Changing a minibinder against a C-type cytochrome

The target is a C-type cytochrome from Aestuariicella hydrocarbonica.

Target sequence: MWISVLFTVAAVVSHAGEPSAAAVVFQSQCSSCHGADARGAEIGPSLAGQQADYLSRQLQHFQSGLRGRDPRDAQGAMMAATAQSVVASLSDAQLQALMAYLSELSPSSSAVATDGDLRRGANYYNASCGGCHGAQAQGNPLMHAPRLAGLSGAYLQRQFQHFAQGVRGTHKEDRLGRQMKMMATSLPDAKTLADVIAFITAQP

Starting binder sequence: SREEDFEESLEIGSKNVKKTIEFEGEDVEKNIRIADEIERLLRERDVKEARKILSFLKTKKAPPYVLLGSFLELQLSYLD

In silico complex, binder last:
């Protein structure tokens, strides 16, 4: 009786040095596009330290066609195909464990975008973005607003423009995306976007 | 200057916060009144009263209050 209980608990605890089942799934199904450490690569953005709920919601949106179906979103189309395969091959519990695993990784840092004005970027960010995404772009789970710090400048620019252009955030069931589209269409010009991206990429 | 940065951030930010409250659609009239009070206190540099409102907002988890609290805290960072 004691051996059976201790064996079960010890089996869970004693594997601390070995990769978790979620880490194995990530390496086999995700790492070729998102990097071995989930910190991003050319094709796929950083996932490390992102909110589990945000990751789950985006995976579902890709799988169900709310995201990644517009022909102007080539990277999103690749992720949509991957999302369908991943959702078909994993149980809900495995998907949840995968998202929790990613959310617990240390966030990446970005290369600082050098073509923007940090002071102007900070001011506009504080006025327009920080209320939802946090003062250091770390995200806010209470607002369902993802971490932006650690994402590449190119990815940030592409997503912002996708929202502004209606490539992303237009589906009626994507209320949070429609909110981001509203904010993206209110930004006055490309210079302001460059300034805001410079501020975000300067955050740890 | 820091004063100019504050004035600009407050001007733009107060408009954006109200747009977000209107988009959310929940308790819009009440939450706009809170946003207007925050703006008034910040323009008057009434930091003590603004911090009392911030303390209240930080006890809330509903998104309009979280937004208003986060916005207020960001604006207060200009007014040390």
């Amino acid at each position: 009786m004691w051996i059976s209980v201790l064996f079960t608990v010890a089996a869970v605890v004693s594997h601390a040095g070995e990769p978790s089942a979620a880490a194995v799934v990530f390496q086999s199904q995700c790492s070729s596009c998102h990097g071995a450490d989930a910190r991003g690569a050319e094709i796929g953005p950083s996932l490390a330290g992102q909110q589990a709920d945000y990751l789950s919601r985006q995976l579902q949106h890709f799988q169900s066609g709310l995201r990644g179906r517009d022909p102007r979103d080539a990277q999103g189309a690749m992720m949509a195909a991957t999302a369908q395969s991943v959702v078909a091959s994993l149980s809900d519990a495995q998907l949840q464990a995968l998202m929790a695993y990613l959310s617990e990784l240390s966030p990446s840092s970005s290369a600082v975008a050098t073509d923007g004005d940090l002071r102007r970027g900070a001011n506009y960010y504080n006025a327009s973005c920080g209320g939802c995404h946090g003062a250091q772009a770390q995200g806010n789970p209470l607002m369902h607003a993802p971490r932006l710090a650690g994402l590449s400048g190119a990815y940030l620019q592409r997503q912002f423009q996708h929202f502004a252009q209606g490539v992303r955030g237009t589906h009626k069931e994507d209320r949070l995306g429609r909110q981001m589209k509203m904010m993206a269409t209110s930004l006055p010009d490309a210079k302001t976007l460059a300034d805001v991206i410079a501020f975000i990429t300067a955050q740890p | 200057s820091r004063e100019e940065d504050f004035e600009e951030s407050l001007e733009i930010g107060s408009k954006n916060v109200k747009k977000t409250i209107e988009f959310e659609g929940e308790d819009v009239e009440k939450n706009i009144r809170i946003a207007d009070e925050i703006e008034r206190l910040l323009r008057e540099r009434d930091v003590k009263e603004a911090r009392k409102i911030l303390s209240f907002l930080k006890t809330k988890k509903a998104p309009p209050y979280v937004l208003l609290g986060s916005f207020l805290e960001l604006q207060l960072s200009y007014l040390d």

Every structure and effect described here comes from computational prediction, not from measurement.

1. Q: The starting binder is the first template, meaning the best design so far. Its Gly13, in helix 1, grazes target Ala127. True or false: alanine in place of Gly13 strengthens predicted binding. A: False; it is essentially unchanged, and the template stays. Alanine rests against Ala127 and binder Asn16 hydrogen-bonds to that residue's backbone, while binder Leu74 leaves target Asn126. These shifts may cancel out.

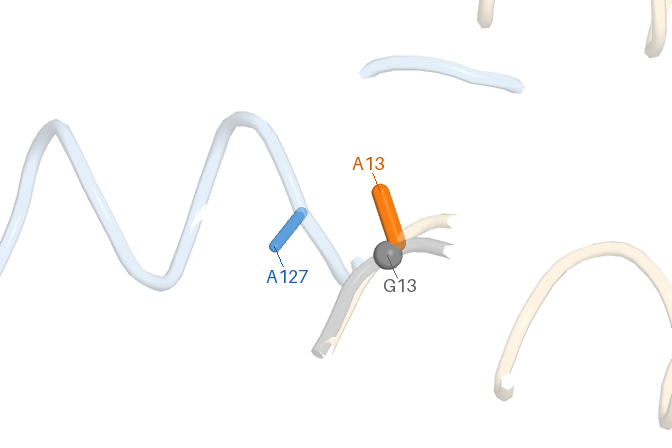
Alanine (orange) in place of binder Gly13 (gray), with target Ala127 (blue). Here and below, any dashes link polar atoms that lie close in one sampled model; the discussion ignores those that don't recur across predictions.

2. Q: Binder Glu24, in helix 1, forms a salt bridge and a backbone hydrogen bond with target Arg175, and hydrogen-bonds to target Gln179. Is predicted binding diminished with isoleucine in place of Glu24? A: No; it is enhanced, and this variant becomes the template. Only the backbone bond survives, so the contacts do not explain the gain.

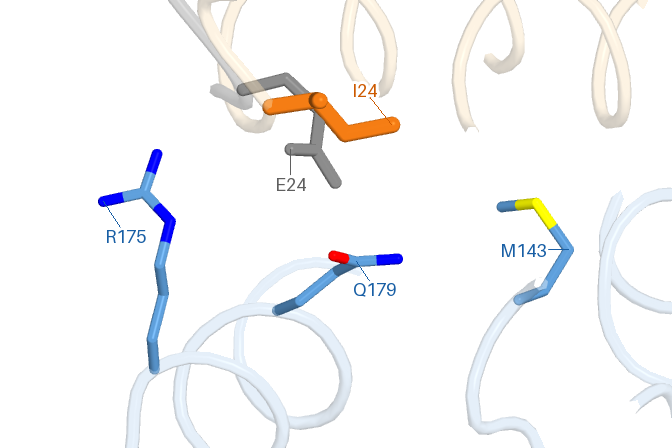
Isoleucine in place of binder Glu24, with target Met143, Arg175 and Gln179.

3. Q: Binder Lys19, in helix 1, lies against target Met182. Does phenylalanine in place of Lys19 disrupt the modelled association? A: Yes, severely, so lysine stays. The variant cannot be placed reliably on the target, leaving its contacts unknown. A rigid ring may be a poor substitute for a flexible, charged chain here.

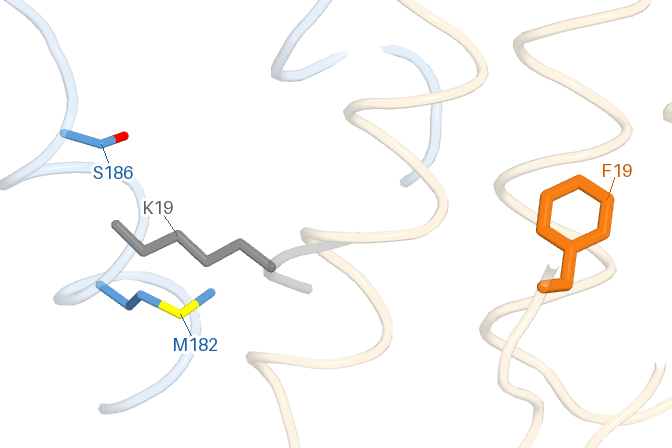
Phenylalanine in place of binder Lys19, overlaid on the template's pose, with target Met182 and Ser186.

4. Q: Binder Ile12, in helix 1, nestles against target Tyr124 and Ala127. Up, down or flat: how does asparagine in place of Ile12 affect predicted binding? A: Down, sharply. Asparagine loses Tyr124 and only brushes Ala127, although binder Lys19 gains a hydrogen bond to target Ser186. A polar amide probably cannot cover this hydrophobic patch as isoleucine does.

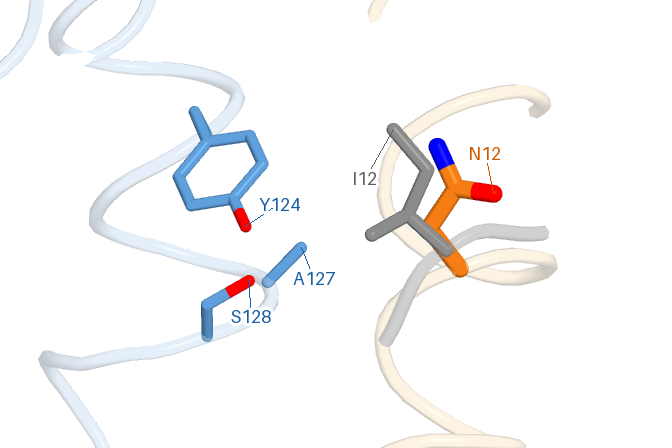
Asparagine in place of binder Ile12, with target Tyr124, Ala127 and Ser128.

5. Q: The template still holds Lys19 against target Met182. True or false: leucine in place of Lys19 strengthens computed binding. A: False; it gets much weaker. No dependable bound arrangement emerges to explain why. Since aromatic and aliphatic replacements both fare badly, lysine's charge or reach may matter more than hydrophobicity.

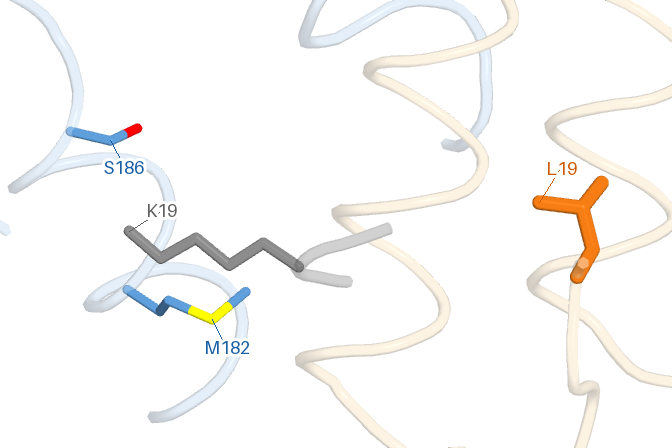
Leucine in place of binder Lys19, overlaid on the template's pose, with target Met182 and Ser186.

6. Q: Binder Asn16, in helix 1, hydrogen-bonds to target Ser128 and touches target Met183. Is predicted binding diminished with serine in place of Asn16? A: No, it is about the same, and the template keeps asparagine. Serine simply sits against Ser128, while binder Lys19 gains a hydrogen bond to target Ser186, which perhaps offsets the lost interactions.

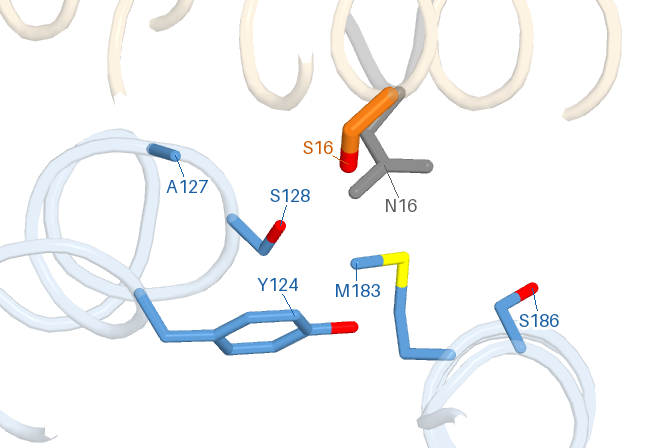
Serine in place of binder Asn16, with target Ser128, Met183 and Ser186.

7. Q: Binder Phe23, in helix 1, lies across target Arg178, Gln179 and Met182, its backbone hydrogen-bonded to target Arg175. Does tryptophan in place of Phe23 disrupt the predicted association? A: Yes, badly. Tryptophan covers the same residues, but the Arg175 bond disappears, as does the backbone bond from binder Ser1 to target Arg119. The larger ring may shift how the whole helix sits.

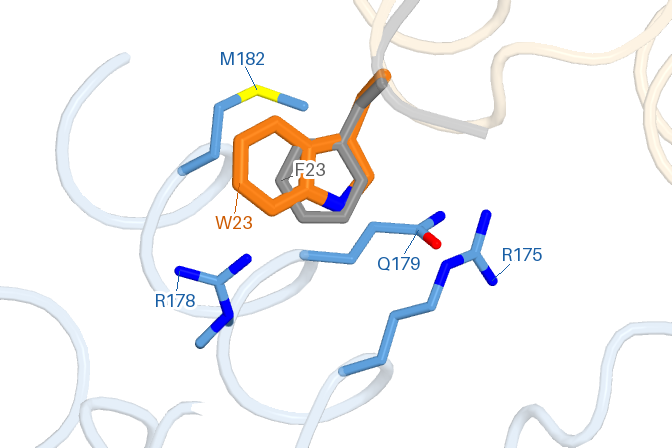
Tryptophan in place of binder Phe23, with target Arg175, Arg178, Gln179 and Met182.

8. Q: The template's Ile24 hydrogen-bonds to target Arg175 through its backbone. Up, down or flat: how does valine in place of Ile24 affect modelled binding? A: Far down, so isoleucine remains. Valine keeps the same bond, leaving the drop unexplained by contacts. Its lower helix propensity might contribute.

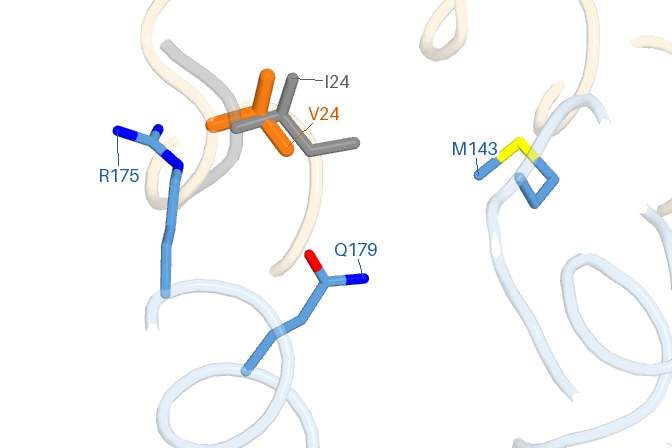
Valine in place of binder Ile24, with target Met143, Arg175 and Gln179.

9. Q: Binder Tyr78, in helix 4, hydrogen-bonds to target Asn123 and Asn126. True or false: glutamate in place of Tyr78 strengthens predicted binding. A: False; it weakens greatly. Glutamate bonds to Asn126 but merely touches Asn123. In helix 1, binder Glu8 and Ser9 gain contacts, while Ser1, Asp5 and Ile12 give some up. Exchanging the ring for a shorter, charged group seems to unsettle the neighbouring helix.

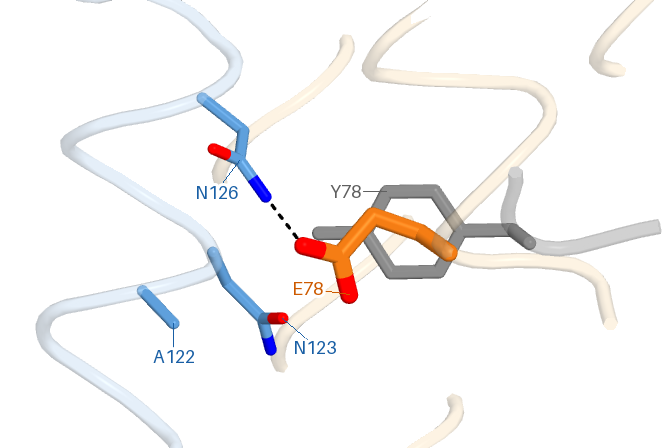
Glutamate in place of binder Tyr78, with target Ala122, Asn123 and Asn126.

10. Q: Binder Asp5, in helix 1, forms a salt bridge with target Arg119 and a hydrogen bond with target Asn123. Is computed binding diminished with arginine in place of Asp5? A: Yes, greatly. Arginine still touches these residues but brings a positive charge close to Arg119, which also loses its bond to binder Ser1. Repulsion replacing attraction is the likely cause.

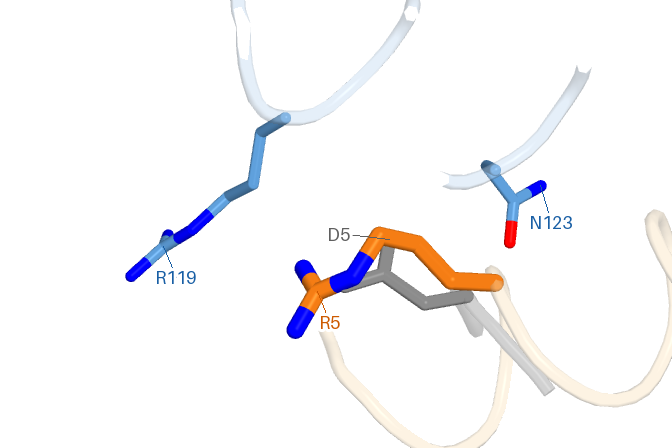
Arginine in place of binder Asp5, with target Arg119 and Asn123.

11. Q: Binder Val66, in helix 4, fits against Leu142 and Met143 in a target loop. Does isoleucine in place of Val66 disrupt the modelled association? A: Yes, association is weakened. Isoleucine reaches the same residues, but binder Leu67 loses touch with Met143. The extra carbon may crowd an already snug hydrophobic fit.

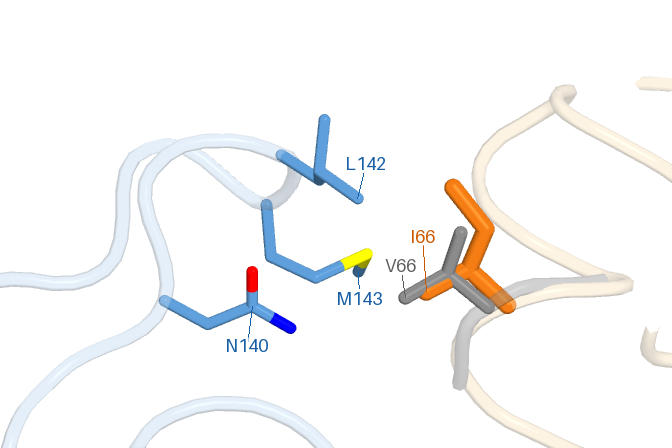
Isoleucine in place of binder Val66, with target Asn140, Leu142 and Met143.

12. Q: Binder Leu74, in helix 4, rests on target Asn126, Gly130 and Ala135. Up, down or flat: how does tyrosine in place of Leu74 affect predicted binding? A: Down, steeply. Tyrosine retains only Asn126, binder Tyr78 loses its bond to that residue, and binder Asp5 and Leu67 lose some packing. The long ring probably cannot settle where leucine does.

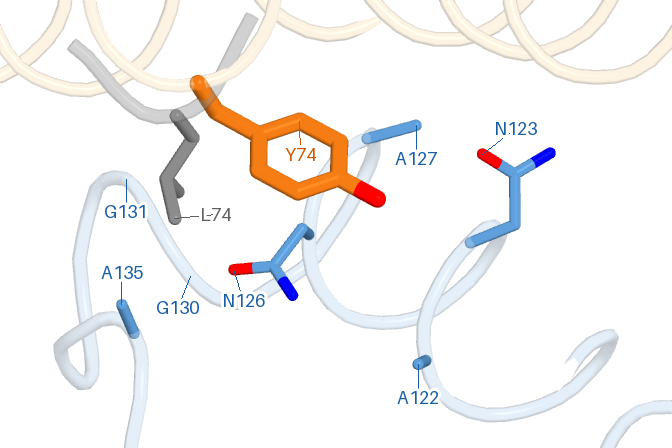
Tyrosine in place of binder Leu74, with target Asn126, Gly130 and Ala135.

13. Q: Binder Gly13 makes only glancing contact with target Ala127. True or false: phenylalanine in place of Gly13 strengthens modelled binding. A: False; it gets far weaker. The ring hardly engages Ala127, which binder Phe71 now touches. Binder Asn16 loses target Ser128 and Met183, and binder Leu67 loses target Met143. Given alanine's neutral result, there is probably room only for a small residue.

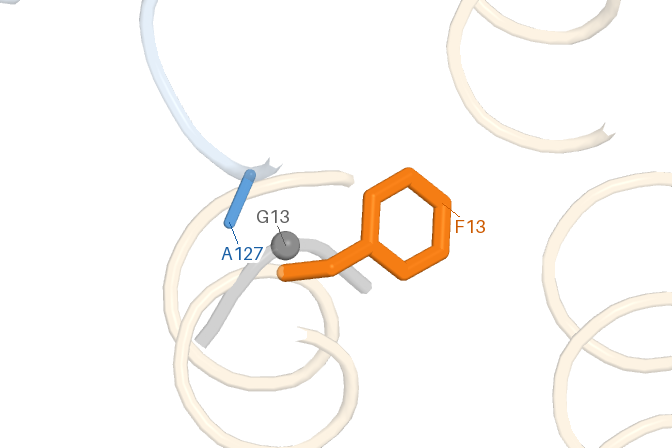
Phenylalanine in place of binder Gly13, with target Ala127.

14. Q: Binder Gln75, in helix 4, skims target Asn126 and Ala127. Is predicted binding diminished with methionine in place of Gln75? A: No; it is enhanced, and the change joins Ile24 in the template. Methionine settles against Asn126, and binder Ser9 hydrogen-bonds to the backbone of target Asn123. A flexible nonpolar chain may fit better than an amide with no bonding partner on the target.

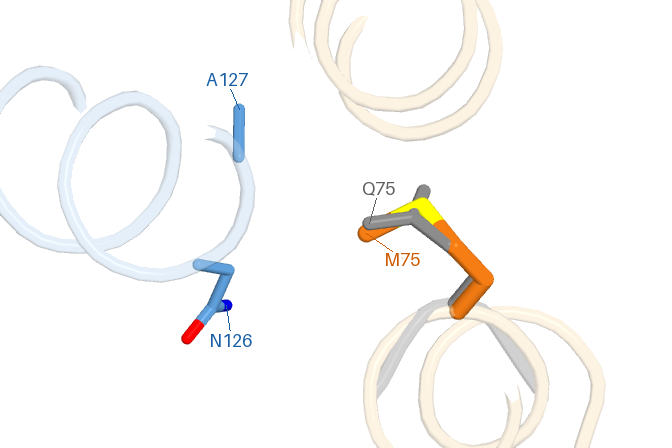
Methionine in place of binder Gln75, with target Asn126 and Ala127.

15. Q: Binder Thr20, in helix 1, only just reaches target Gln179, Met182 and Met183. Does isoleucine in place of Thr20 disrupt the computed association? A: No, association is promoted, and this variant becomes the template. Isoleucine presses against Met183, binder Asn16 bonds to the backbone of target Ala127, and binder Phe23 leans on target Arg175, though binder Met75 slips off target Asn126. A larger hydrocarbon probably suits the methionine surface better than threonine's hydroxyl.

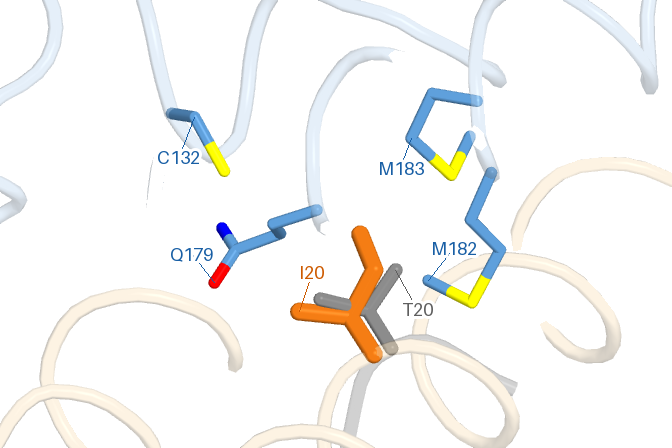
Isoleucine in place of binder Thr20, with target Cys132, Gln179, Met182 and Met183.

16. Q: Binder Tyr78 still hydrogen-bonds to target Asn123 and Asn126. Up, down or flat: how does asparagine in place of Tyr78 affect predicted binding? A: Down, so tyrosine stays. Asparagine bonds to and nestles against the same partners, but binder Ile12 leaves target Tyr124, and target Arg119 loses binder Ser1 while meeting the like charge of binder Arg2. As with glutamate, disturbance of helix 1 may be the cost.

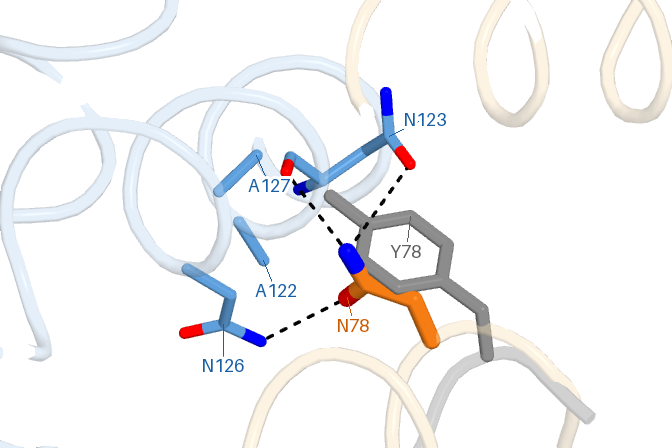
Asparagine in place of binder Tyr78, the template overlaid on the new pose, with target Asn123 and Asn126.

The best design carries isoleucine in place of Thr20, isoleucine in place of Glu24 and methionine in place of Gln75. It is predicted to bind far better than the starting binder, and its interface is modelled with confidence.

Final binder sequence: SREEDFEESLEIGSKNVKKIIEFIGEDVEKNIRIADEIERLLRERDVKEARKILSFLKTKKAPPYVLLGSFLELMLSYLD

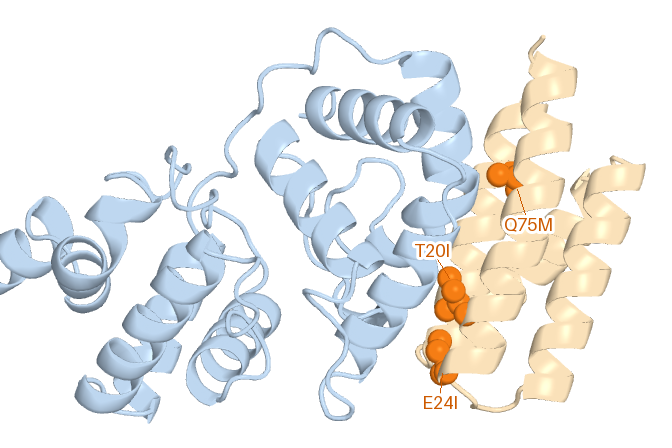
The final complex, with the target pale blue, the binder pale orange and the changed side chains as orange spheres.

The predictions favor a binder that meets this target through helices 1 and 4. On helix 1, they favor acidic Asp5 opposite target Arg119, hydrophobic Ile12 against target Tyr124 and Ala127, and nonpolar Ile20 against target Met183. Lys19 and Phe23 are preferred beside target Met182, as is Ile24, for unclear reasons. Binder position 13 accepts glycine or alanine, and position 16 asparagine or serine.

On helix 4, they favor compact Val66 against target Leu142 and Met143, Leu74 over target Gly130 and Ala135, flexible Met75, and Tyr78 bonding to target Asn123 and Asn126. Binder Pro63, Leu67 and Ser70 also line the interface but are untested. The predictions argue against extra bulk at binder positions 23, 66 and 74, a large ring at 13, positive charge at 5, a polar residue at 12, hydrophobic replacements at 19, valine at 24 and shorter polar side chains at 78.